# Designing a nanobody against a RelE/ParE family toxin

A tryptophan, set on a helix among leucines, serines and charged residues, was the most distinctive feature of the site studied here. The target was a type II toxin-antitoxin system RelE/ParE family toxin from Rhodobacterales, possibly a single domain of it, and the binder was a 117-residue nanobody. Every structure and binding effect described here was computed, not measured.

Target sequence: MAEWRLTAGSRADLRDIWAYSYDQWGEARASSYLSELEERFERLARLPFRDWGDIRPGLRSSRAERHVVFWQFDAEGVPAIAAILHERMNFLDHLKQRMGPTPE

Starting nanobody: QVQLQESGGGLVQPGGSLRLSCAASGSTSSIISTGWYRQAPGKQRELVAAIISFILIIYADSVKGRFTISRDNAKNTVYLQMNSLKPEDTAVYYCTAILRGEDLIYWGQGTQVTVSS

Co-folded model of the target and the binder:
Amino acid sequence: MAEWRLTAGSRADLRDIWAYSYDQWGEARASSYLSELEERFERLARLPFRDWGDIRPGLRSSRAERHVVFWQFDAEGVPAIAAILHERMNFLDHLKQRMGPTPE
Amino acid sequence: QVQLQESGGGLVQPGGSLRLSCAASGSTSSIISTGWYRQAPGKQRELVAAIISFILIIYADSVKGRFTISRDNAKNTVYLQMNSLKPEDTAVYYCTAILRGEDLIYWGQGTQVTVSS
Repeated sequence: MAEWRLTAGSRADLRDIWAYSYDQWGEARASSYLSELEERFERLARLPFRDWGDIRPGLRSSRAERHVVFWQFDAEGVPAIAAILHERMNFLDHLKQRMGPTPE
Repeated sequence: QVQLQESGGGLVQPGGSLRLSCAASGSTSSIISTGWYRQAPGKQRELVAAIISFILIIYADSVKGRFTISRDNAKNTVYLQMNSLKPEDTAVYYCTAILRGEDLIYWGQGTQVTVSS
């Protein structure tokens, strides 16, 4: 029963988040933080969101702890997580690298 | 709280295989991550493999392609399949678990793996 899924990009984001957290605070805190993110992933379809349709039609973001989760519904209606960016990052720069501009 | 019991260690020749098991008991529904560390004589304990929050699997570079971590949730058991074993894999292997809401690692007592001619 899949209520959400990762993409290759967002899986890499999670790996980077865990690795940084592991180096800074150890495995227990790093793993607990990822568990907190996962709990938010389970609720993406029901949580408030910001519309990013100017970047890519259907793209949304929702806050998860210190990160912002960028996601959209896939063809089966399942939230697909495209990127997980730290709240202090420049979202436009990072999204352009990942998703490319939408057609005008 | 959880209790972790490793098994499956032993003596094996280079190129051989072993499968380690870690049975968990206690508050197992609270486990958010499980894994394996190892410690060779005179060295620091190092992470070998982990299943993190049901979404990531991490391997140390030295074991990628040779070791596979897996979990059987019905049995509350985590496995480490170790193939193509080398003498440098010789160590005490420890099972670990991290529980939701706790900022600490639970450790098993360890099981010895010795890879020698």

Numbering runs sequentially along each chain rather than following an antibody scheme. All mutations were in the binder, and each round started from the running best.

In the starting model, the binder's CDR2 lay across target Trp18 and reached toward Leu14, Leu34 and Glu38. CDR1 and CDR3 met the target helix running from Glu27 to Glu39, while framework residues Tyr37 and Leu47 met target Tyr22.

## Round 1: Ile98→Gln, Asp103→Tyr

The binder with Ile98→Gln and Asp103→Tyr was predicted to roughly match the running best. In CDR3, Ile98 had packed against target Glu27 and Ala28. Glutamine kept the Ala28 contact and hydrogen-bonded to that residue's backbone and to target Ser32. Tyr103 still lay against target Arg29 and also reached Ser32, which binder Ile32 lost. The exchanges may have cancelled out, and neither mutation was kept.

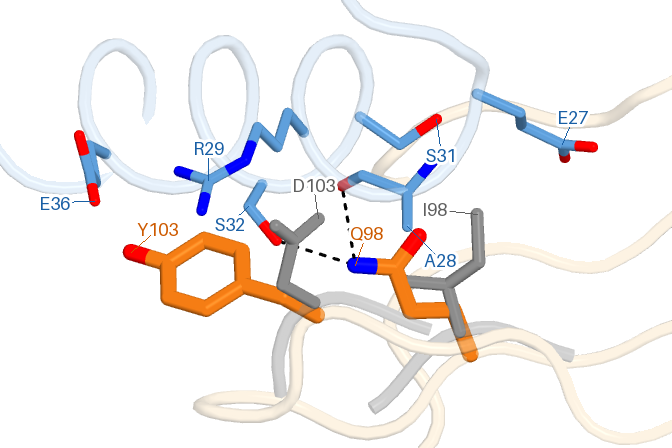
Ile98→Gln and Asp103→Tyr near target Glu27, Ala28, Arg29 and Ser32, with old side chains in gray, new ones in orange and target residues in blue. Each close-up shows one of several predicted models, with close polar atoms joined by dashes; the discussion ignores those that don't recur across predictions.

## Round 2: Ile57→Val

After Ile57→Val, predicted binding was essentially unchanged. This CDR2 residue had hydrogen-bonded to target Arg15 through its backbone, whereas valine only grazed the arginine. Neither that bond nor the extra carbon seemed to matter much, and isoleucine stayed.

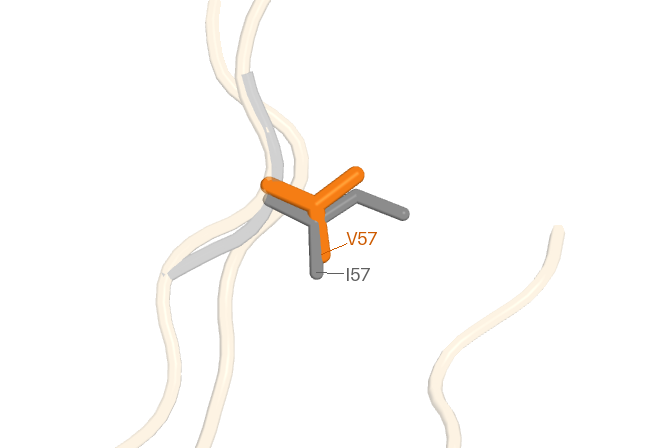
Ile57→Val, with no target residue close enough to be drawn.

## Round 3: Asp103→Trp

Following Asp103→Trp, the binder was expected to hold the target about as tightly as the running best. Both side chains rested against target Arg29. Swapping a small acid for a large aromatic to so little effect suggested a tolerant position. Aspartate was retained.

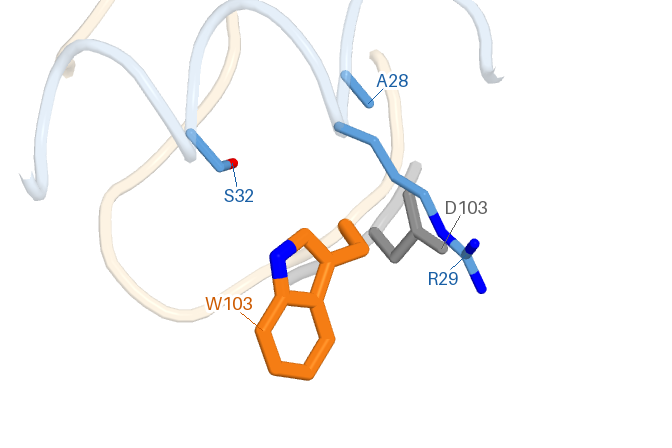
Asp103→Trp beside target Ala28, Arg29 and Ser32.

## Round 4: Ser33→Asn, Arg100→Ser, Asp103→Ala

For the variant with Ser33→Asn, Arg100→Ser and Asp103→Ala, predicted affinity fell. In CDR1, Asn33 hydrogen-bonded to target Glu27 and Ser31, where serine had barely made contact. However, Ser100 lost the arginine's salt bridge to target Glu39 and hydrogen bond to Ser35, and Ala103 no longer reached target Arg29. Losing the charge pair was a plausible cause, though it was not tested alone. All three were dropped.

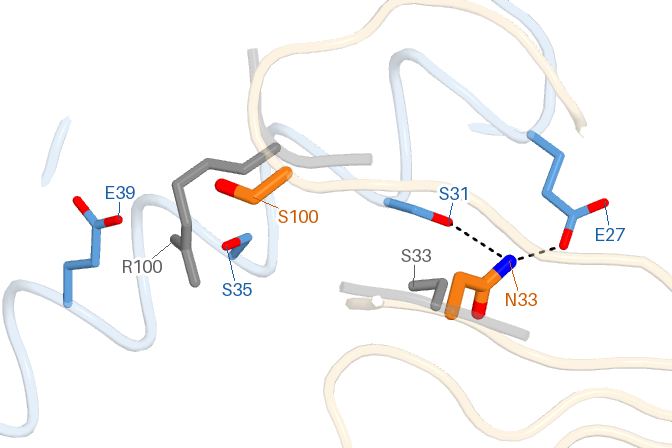
Ser33→Asn and Arg100→Ser with target Glu27, Ser31, Ser35 and Glu39.

## Round 5: Ser33→Asp, Ser53→Pro

The binder with Ser33→Asp and Ser53→Pro was predicted to fall far short of the running best. It could not be placed reliably on the target, so its contacts were unknown. Aspartate may have been repelled by target Glu27, while proline would have stiffened CDR2 and removed the serine's hydrogen bond to target Glu38. Both were discarded.

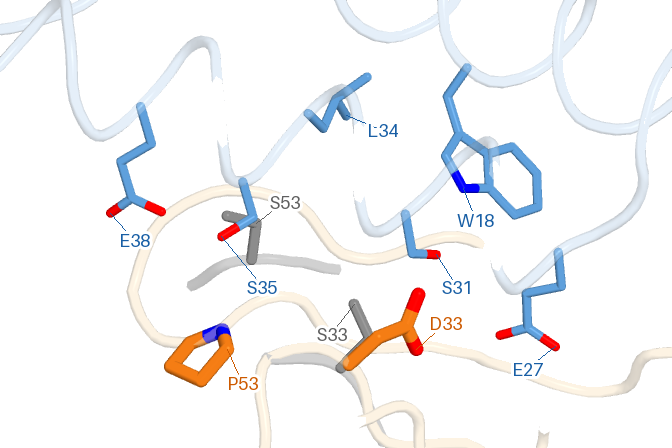
Ser33→Asp and Ser53→Pro, laid onto the earlier design's pose, near target Glu27, Ser31, Ser35 and Glu38.

## Round 6: Ser53→Gly

Predicted binding improved after Ser53→Gly. Glycine gave up the serine's packing against target Ser35 and its hydrogen bond to Glu38, but its neighbours gained. Binder Phe54 now packed against target Glu38 and made a backbone hydrogen bond to it. Binder Ile55 lost a backbone bond to target Arg11 but reached Leu14. Glycine's small size and flexibility probably let the loop settle more favorably, and this became the running best.

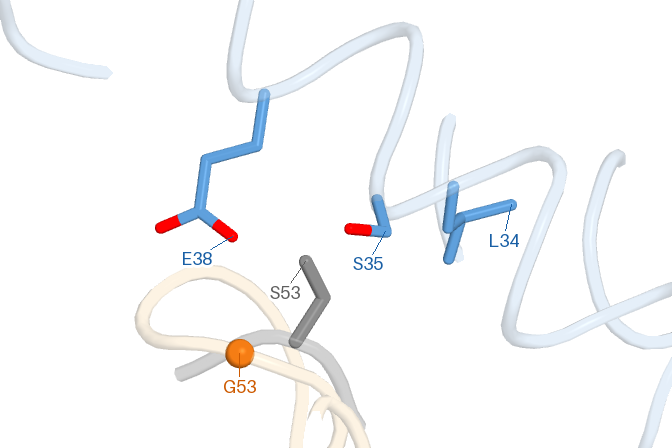
Ser53→Gly beside target Leu34, Ser35 and Glu38.

## Round 7: Gly53→Phe, Phe54→Trp, Glu102→Leu

Following Gly53→Phe, Phe54→Trp and Glu102→Leu, the binder was expected to bind less tightly. Phe53 packed against target Ser35 and Glu38, but Trp54 made no lasting contact, and position 102 stayed marginal. Binder Ile55 returned to target Arg11 and lost Leu14, while binder Ile32 lost target Ser32 and Ser35. The added bulk may have undone the arrangement glycine allowed. None was kept.

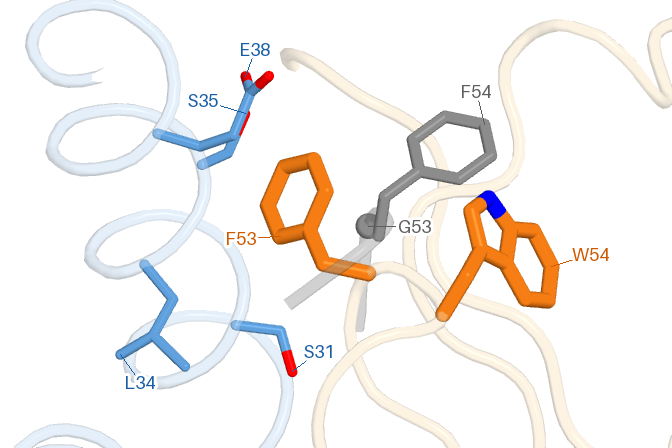
Gly53→Phe and Phe54→Trp near target Ser31, Leu34, Ser35 and Glu38.

## Round 8: Ile55→Leu, Ile105→Val

For the variant with Ile55→Leu and Ile105→Val, predicted affinity rose. Leu55 occupied the same largely hydrophobic pocket as isoleucine, formed by target Trp4, Leu14, Leu34, Glu38 and Phe41. Position 105 only brushed target Glu27 and Ala28 either way. Binder Ser33 gained a hydrogen bond to target Ser31, while some CDR2 packing was lost. Leucine's branching may have fitted better, but the contacts did not clearly explain the gain. Both mutations were carried forward.

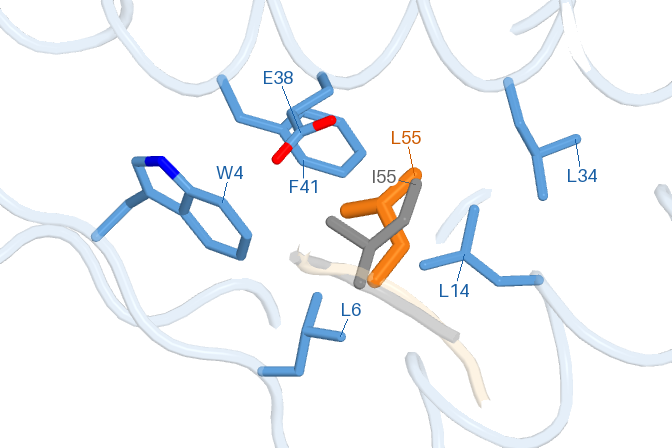
Ile55→Leu among target Trp4, Leu6, Leu14, Leu34, Glu38 and Phe41.

## Round 9: Ile32→Ala, Leu55→Ile

The binder with Ile32→Ala and Leu55→Ile was predicted to underperform the running best by a wide margin. Ile32 had covered target Ser31, Ser32 and Ser35, a flat stretch of helix that alanine scarcely reached. Binder Arg100 also lost its salt bridge to target Glu39. Ile55 kept the same pocket partners, which pointed toward the alanine, although the reversion may have contributed. Both were rejected.

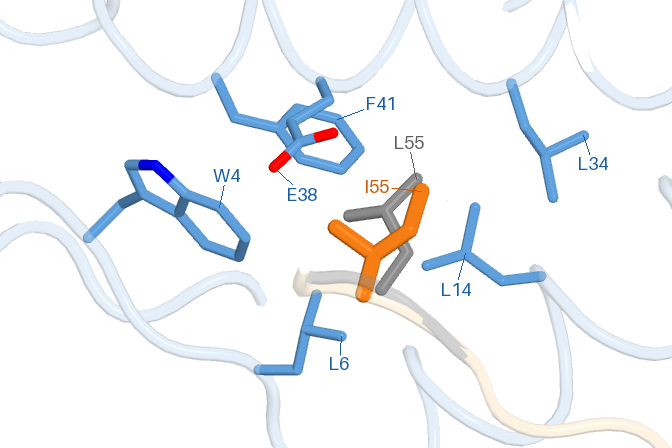
Leu55→Ile among target Trp4, Leu14, Leu34, Glu38 and Phe41.

## Round 10: Ile52→Glu, Ile58→Ala

After Ile52→Glu and Ile58→Ala, predicted binding dropped sharply, and no dependable pose emerged. Both CDR2 isoleucines had packed against target Trp18, with Ile52 also touching Leu34. Placing a charge on this nonpolar surface while shortening the other side chain probably spoiled the cover over the indole ring. The isoleucines stayed.

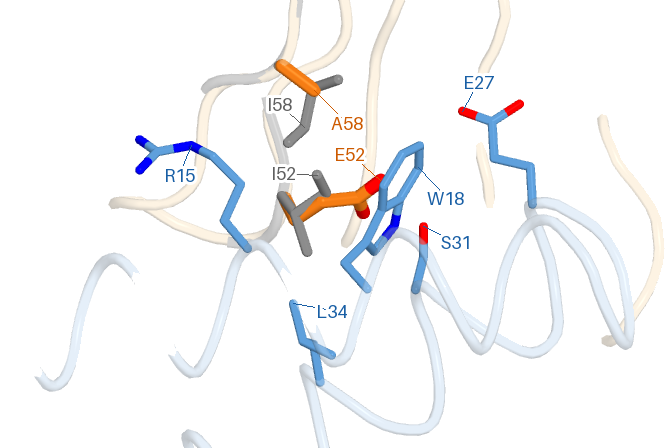
Ile52→Glu and Ile58→Ala, laid onto the earlier design's pose, around target Arg15, Trp18 and Leu34.

## Round 11: Ile32→Tyr, Leu56→Asn

Following Ile32→Tyr and Leu56→Asn, the binder was expected to bind far less tightly, and its position on the target was uncertain. Tyrosine may have been too large for the space isoleucine filled against the target's serines. Asparagine put a polar amide where CDR2's Leu56 had packed against target Leu14, Arg15 and Leu34. Either could have been responsible, and neither was kept.

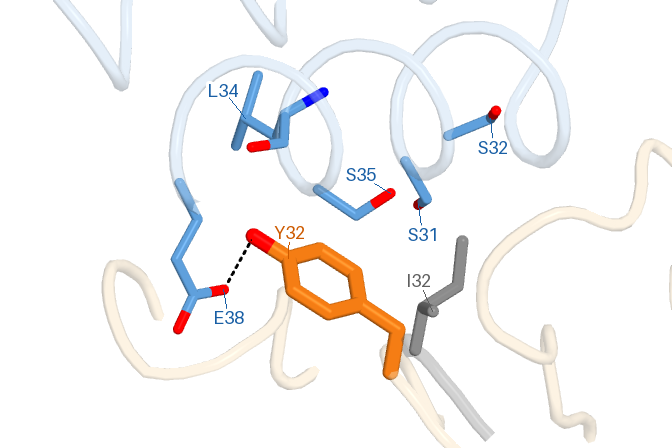
Ile32→Tyr near target Ser31, Ser32 and Ser35.

## Round 12: Ser33→Lys

For the Ser33→Lys variant, predicted affinity fell steeply. Serine had hydrogen-bonded to target Ser31. Lysine instead packed against target Trp18, Glu27 and Ser31 and formed a salt bridge with Glu27. Meanwhile, binder Leu47 lost target Trp18 and binder Asp103 lost target Arg29. The long, charged side chain probably crowded the interface at a cost the salt bridge could not repay. Serine was retained.

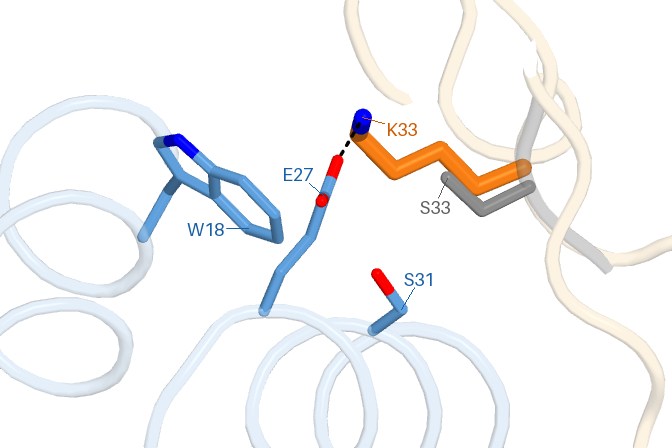
Ser33→Lys with target Trp18, Glu27 and Ser31.

## Round 13: Leu55→Asn, Thr96→Val, Arg100→Pro

The binder with Leu55→Asn, Thr96→Val and Arg100→Pro was predicted to trail the running best badly, with no trustworthy pose. Asparagine was a poor chemical match for the hydrophobic pocket, and proline removed the charge that had paired with target Glu39. Thr96 had only skimmed target Glu27. The effects could not be separated, and all three were dropped.

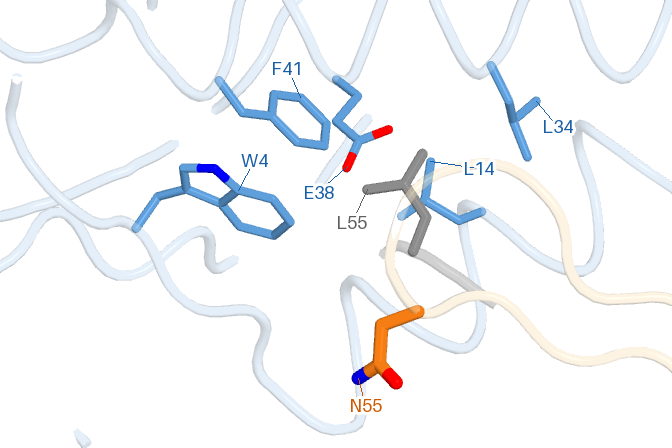
Leu55→Asn, laid onto the earlier design's pose, among target Trp4, Leu14, Leu34, Glu38 and Phe41.

## Round 14: Phe54→Asn, Ile57→Trp, Leu104→Arg

Predicted binding improved after Phe54→Asn, Ile57→Trp and Leu104→Arg. Asn54 kept the backbone hydrogen bond to target Glu38 and replaced phenylalanine's packing with a side-chain hydrogen bond, a natural pairing of amide and carboxylate. Positions 57 and 104 remained at the fringes of target Arg15 and Ala28, respectively. The new bond may have helped, but no variant isolated it. All three entered the running best.

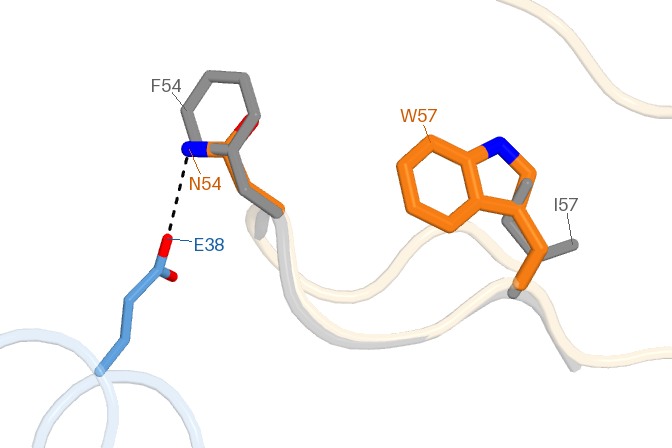
Phe54→Asn and Ile57→Trp, with target Glu38.

## Round 15: Asn54→His, Ile98→Tyr, Asp103→Gln

Following Asn54→His, Ile98→Tyr and Asp103→Gln, the binder was expected to bind much less tightly. His54 preserved the hydrogen bonding to target Glu38. Tyr98 lost target Glu27 and gained Ser32, Gln103 lost target Arg29, and binder Ile32 came away from the target's serines altogether. The bulky tyrosine may have displaced Ile32, though this was not tested alone. None was kept.

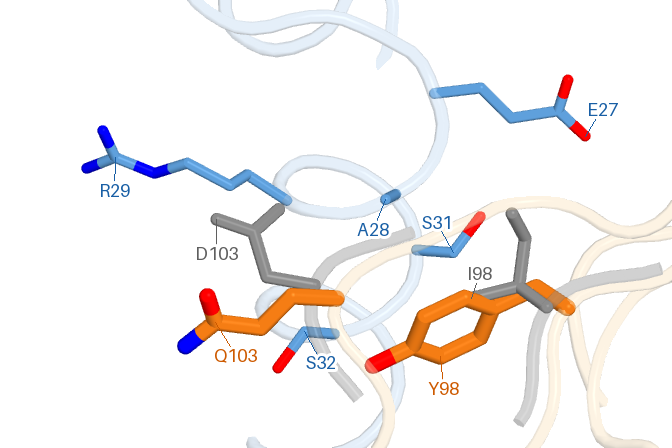
Ile98→Tyr and Asp103→Gln near target Glu27, Ala28, Arg29, Ser31 and Ser32.

## Round 16: Ile52→Ser, Arg104→Phe

For the variant with Ile52→Ser and Arg104→Phe, predicted affinity declined. Serine only grazed target Trp18 and Leu34, against which isoleucine had packed, while position 104 stayed peripheral. Lost hydrophobic contact was the likelier explanation, and both mutations were discarded.

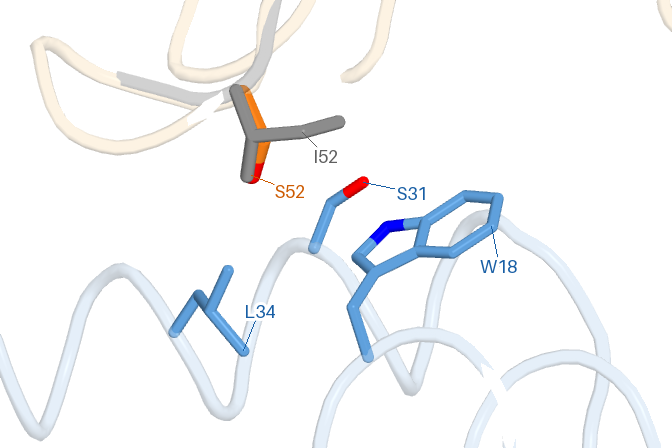
Ile52→Ser near target Trp18, Ser31 and Leu34.

## Round 17: Leu56→Arg, Ile58→Gln

The binder with Leu56→Arg and Ile58→Gln was predicted to do far worse than the running best. Arg56 gave up leucine's packing against target Leu14, Trp18 and Leu34 and brought a positive charge close to target Arg15. Gln58 still lay against target Trp18. Repulsion and lost nonpolar contact probably combined, and neither mutation was kept.

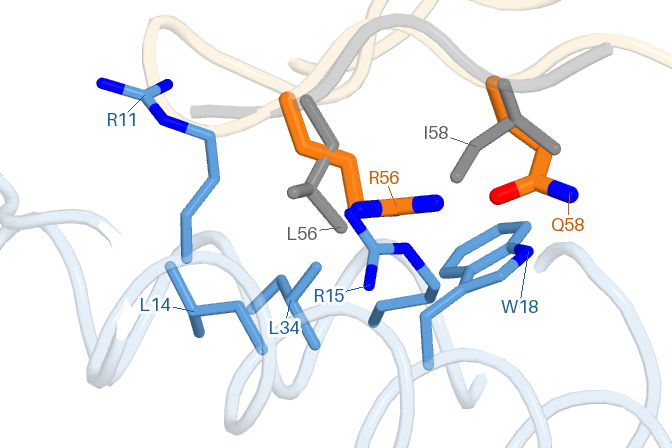
Leu56→Arg and Ile58→Gln near target Leu14, Arg15, Trp18 and Leu34.

## The final design and what the target wanted

The best design overall came from round 14 and carried Ser53→Gly, Phe54→Asn, Ile55→Leu, Ile57→Trp, Leu104→Arg and Ile105→Val. It was predicted to bind far better than the starting nanobody, with a confidently modelled interface.

Final nanobody: QVQLQESGGGLVQPGGSLRLSCAASGSTSSIISTGWYRQAPGKQRELVAAIIGNLLWIYADSVKGRFTISRDNAKNTVYLQMNSLKPEDTAVYYCTAILRGEDRVYWGQGTQVTVSS

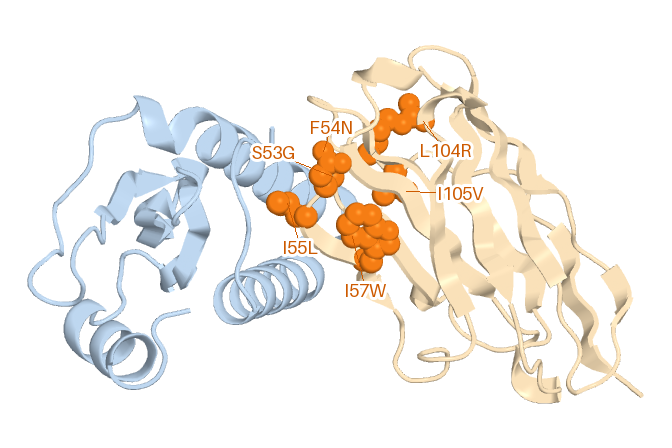
The final complex, with the target in pale blue, the binder in pale orange and side chains that differ from the start as orange spheres.

The predictions favored an aliphatic core in CDR2: binder Ile52, Leu56 and Ile58 around target Trp18, and Leu55 in the pocket lined by target Trp4, Leu14, Leu34 and Phe41. They also favored glycine at binder position 53, which appeared to let the backbone of residue 54 reach target Glu38. Asparagine there offered a side-chain partner as well.

Along the target's Glu27 to Glu39 helix, the preferred binder had medium-sized side chains at 32 and 98, a small serine at 33, and Arg100 opposite target Glu39. Binder positions 57 and 103 tolerated the single substitutions tried. Framework Tyr37 and Leu47 held their contacts with target Tyr22 but were never varied.

Much of this evidence came from combined mutations. Taken together, the predictions argued against polar or charged residues in the CDR2 core, especially a positive charge beside target Arg15, against shrinking Ile32 or removing Arg100, and against extra bulk at binder positions 32, 33 and 53, even when it brought new contacts.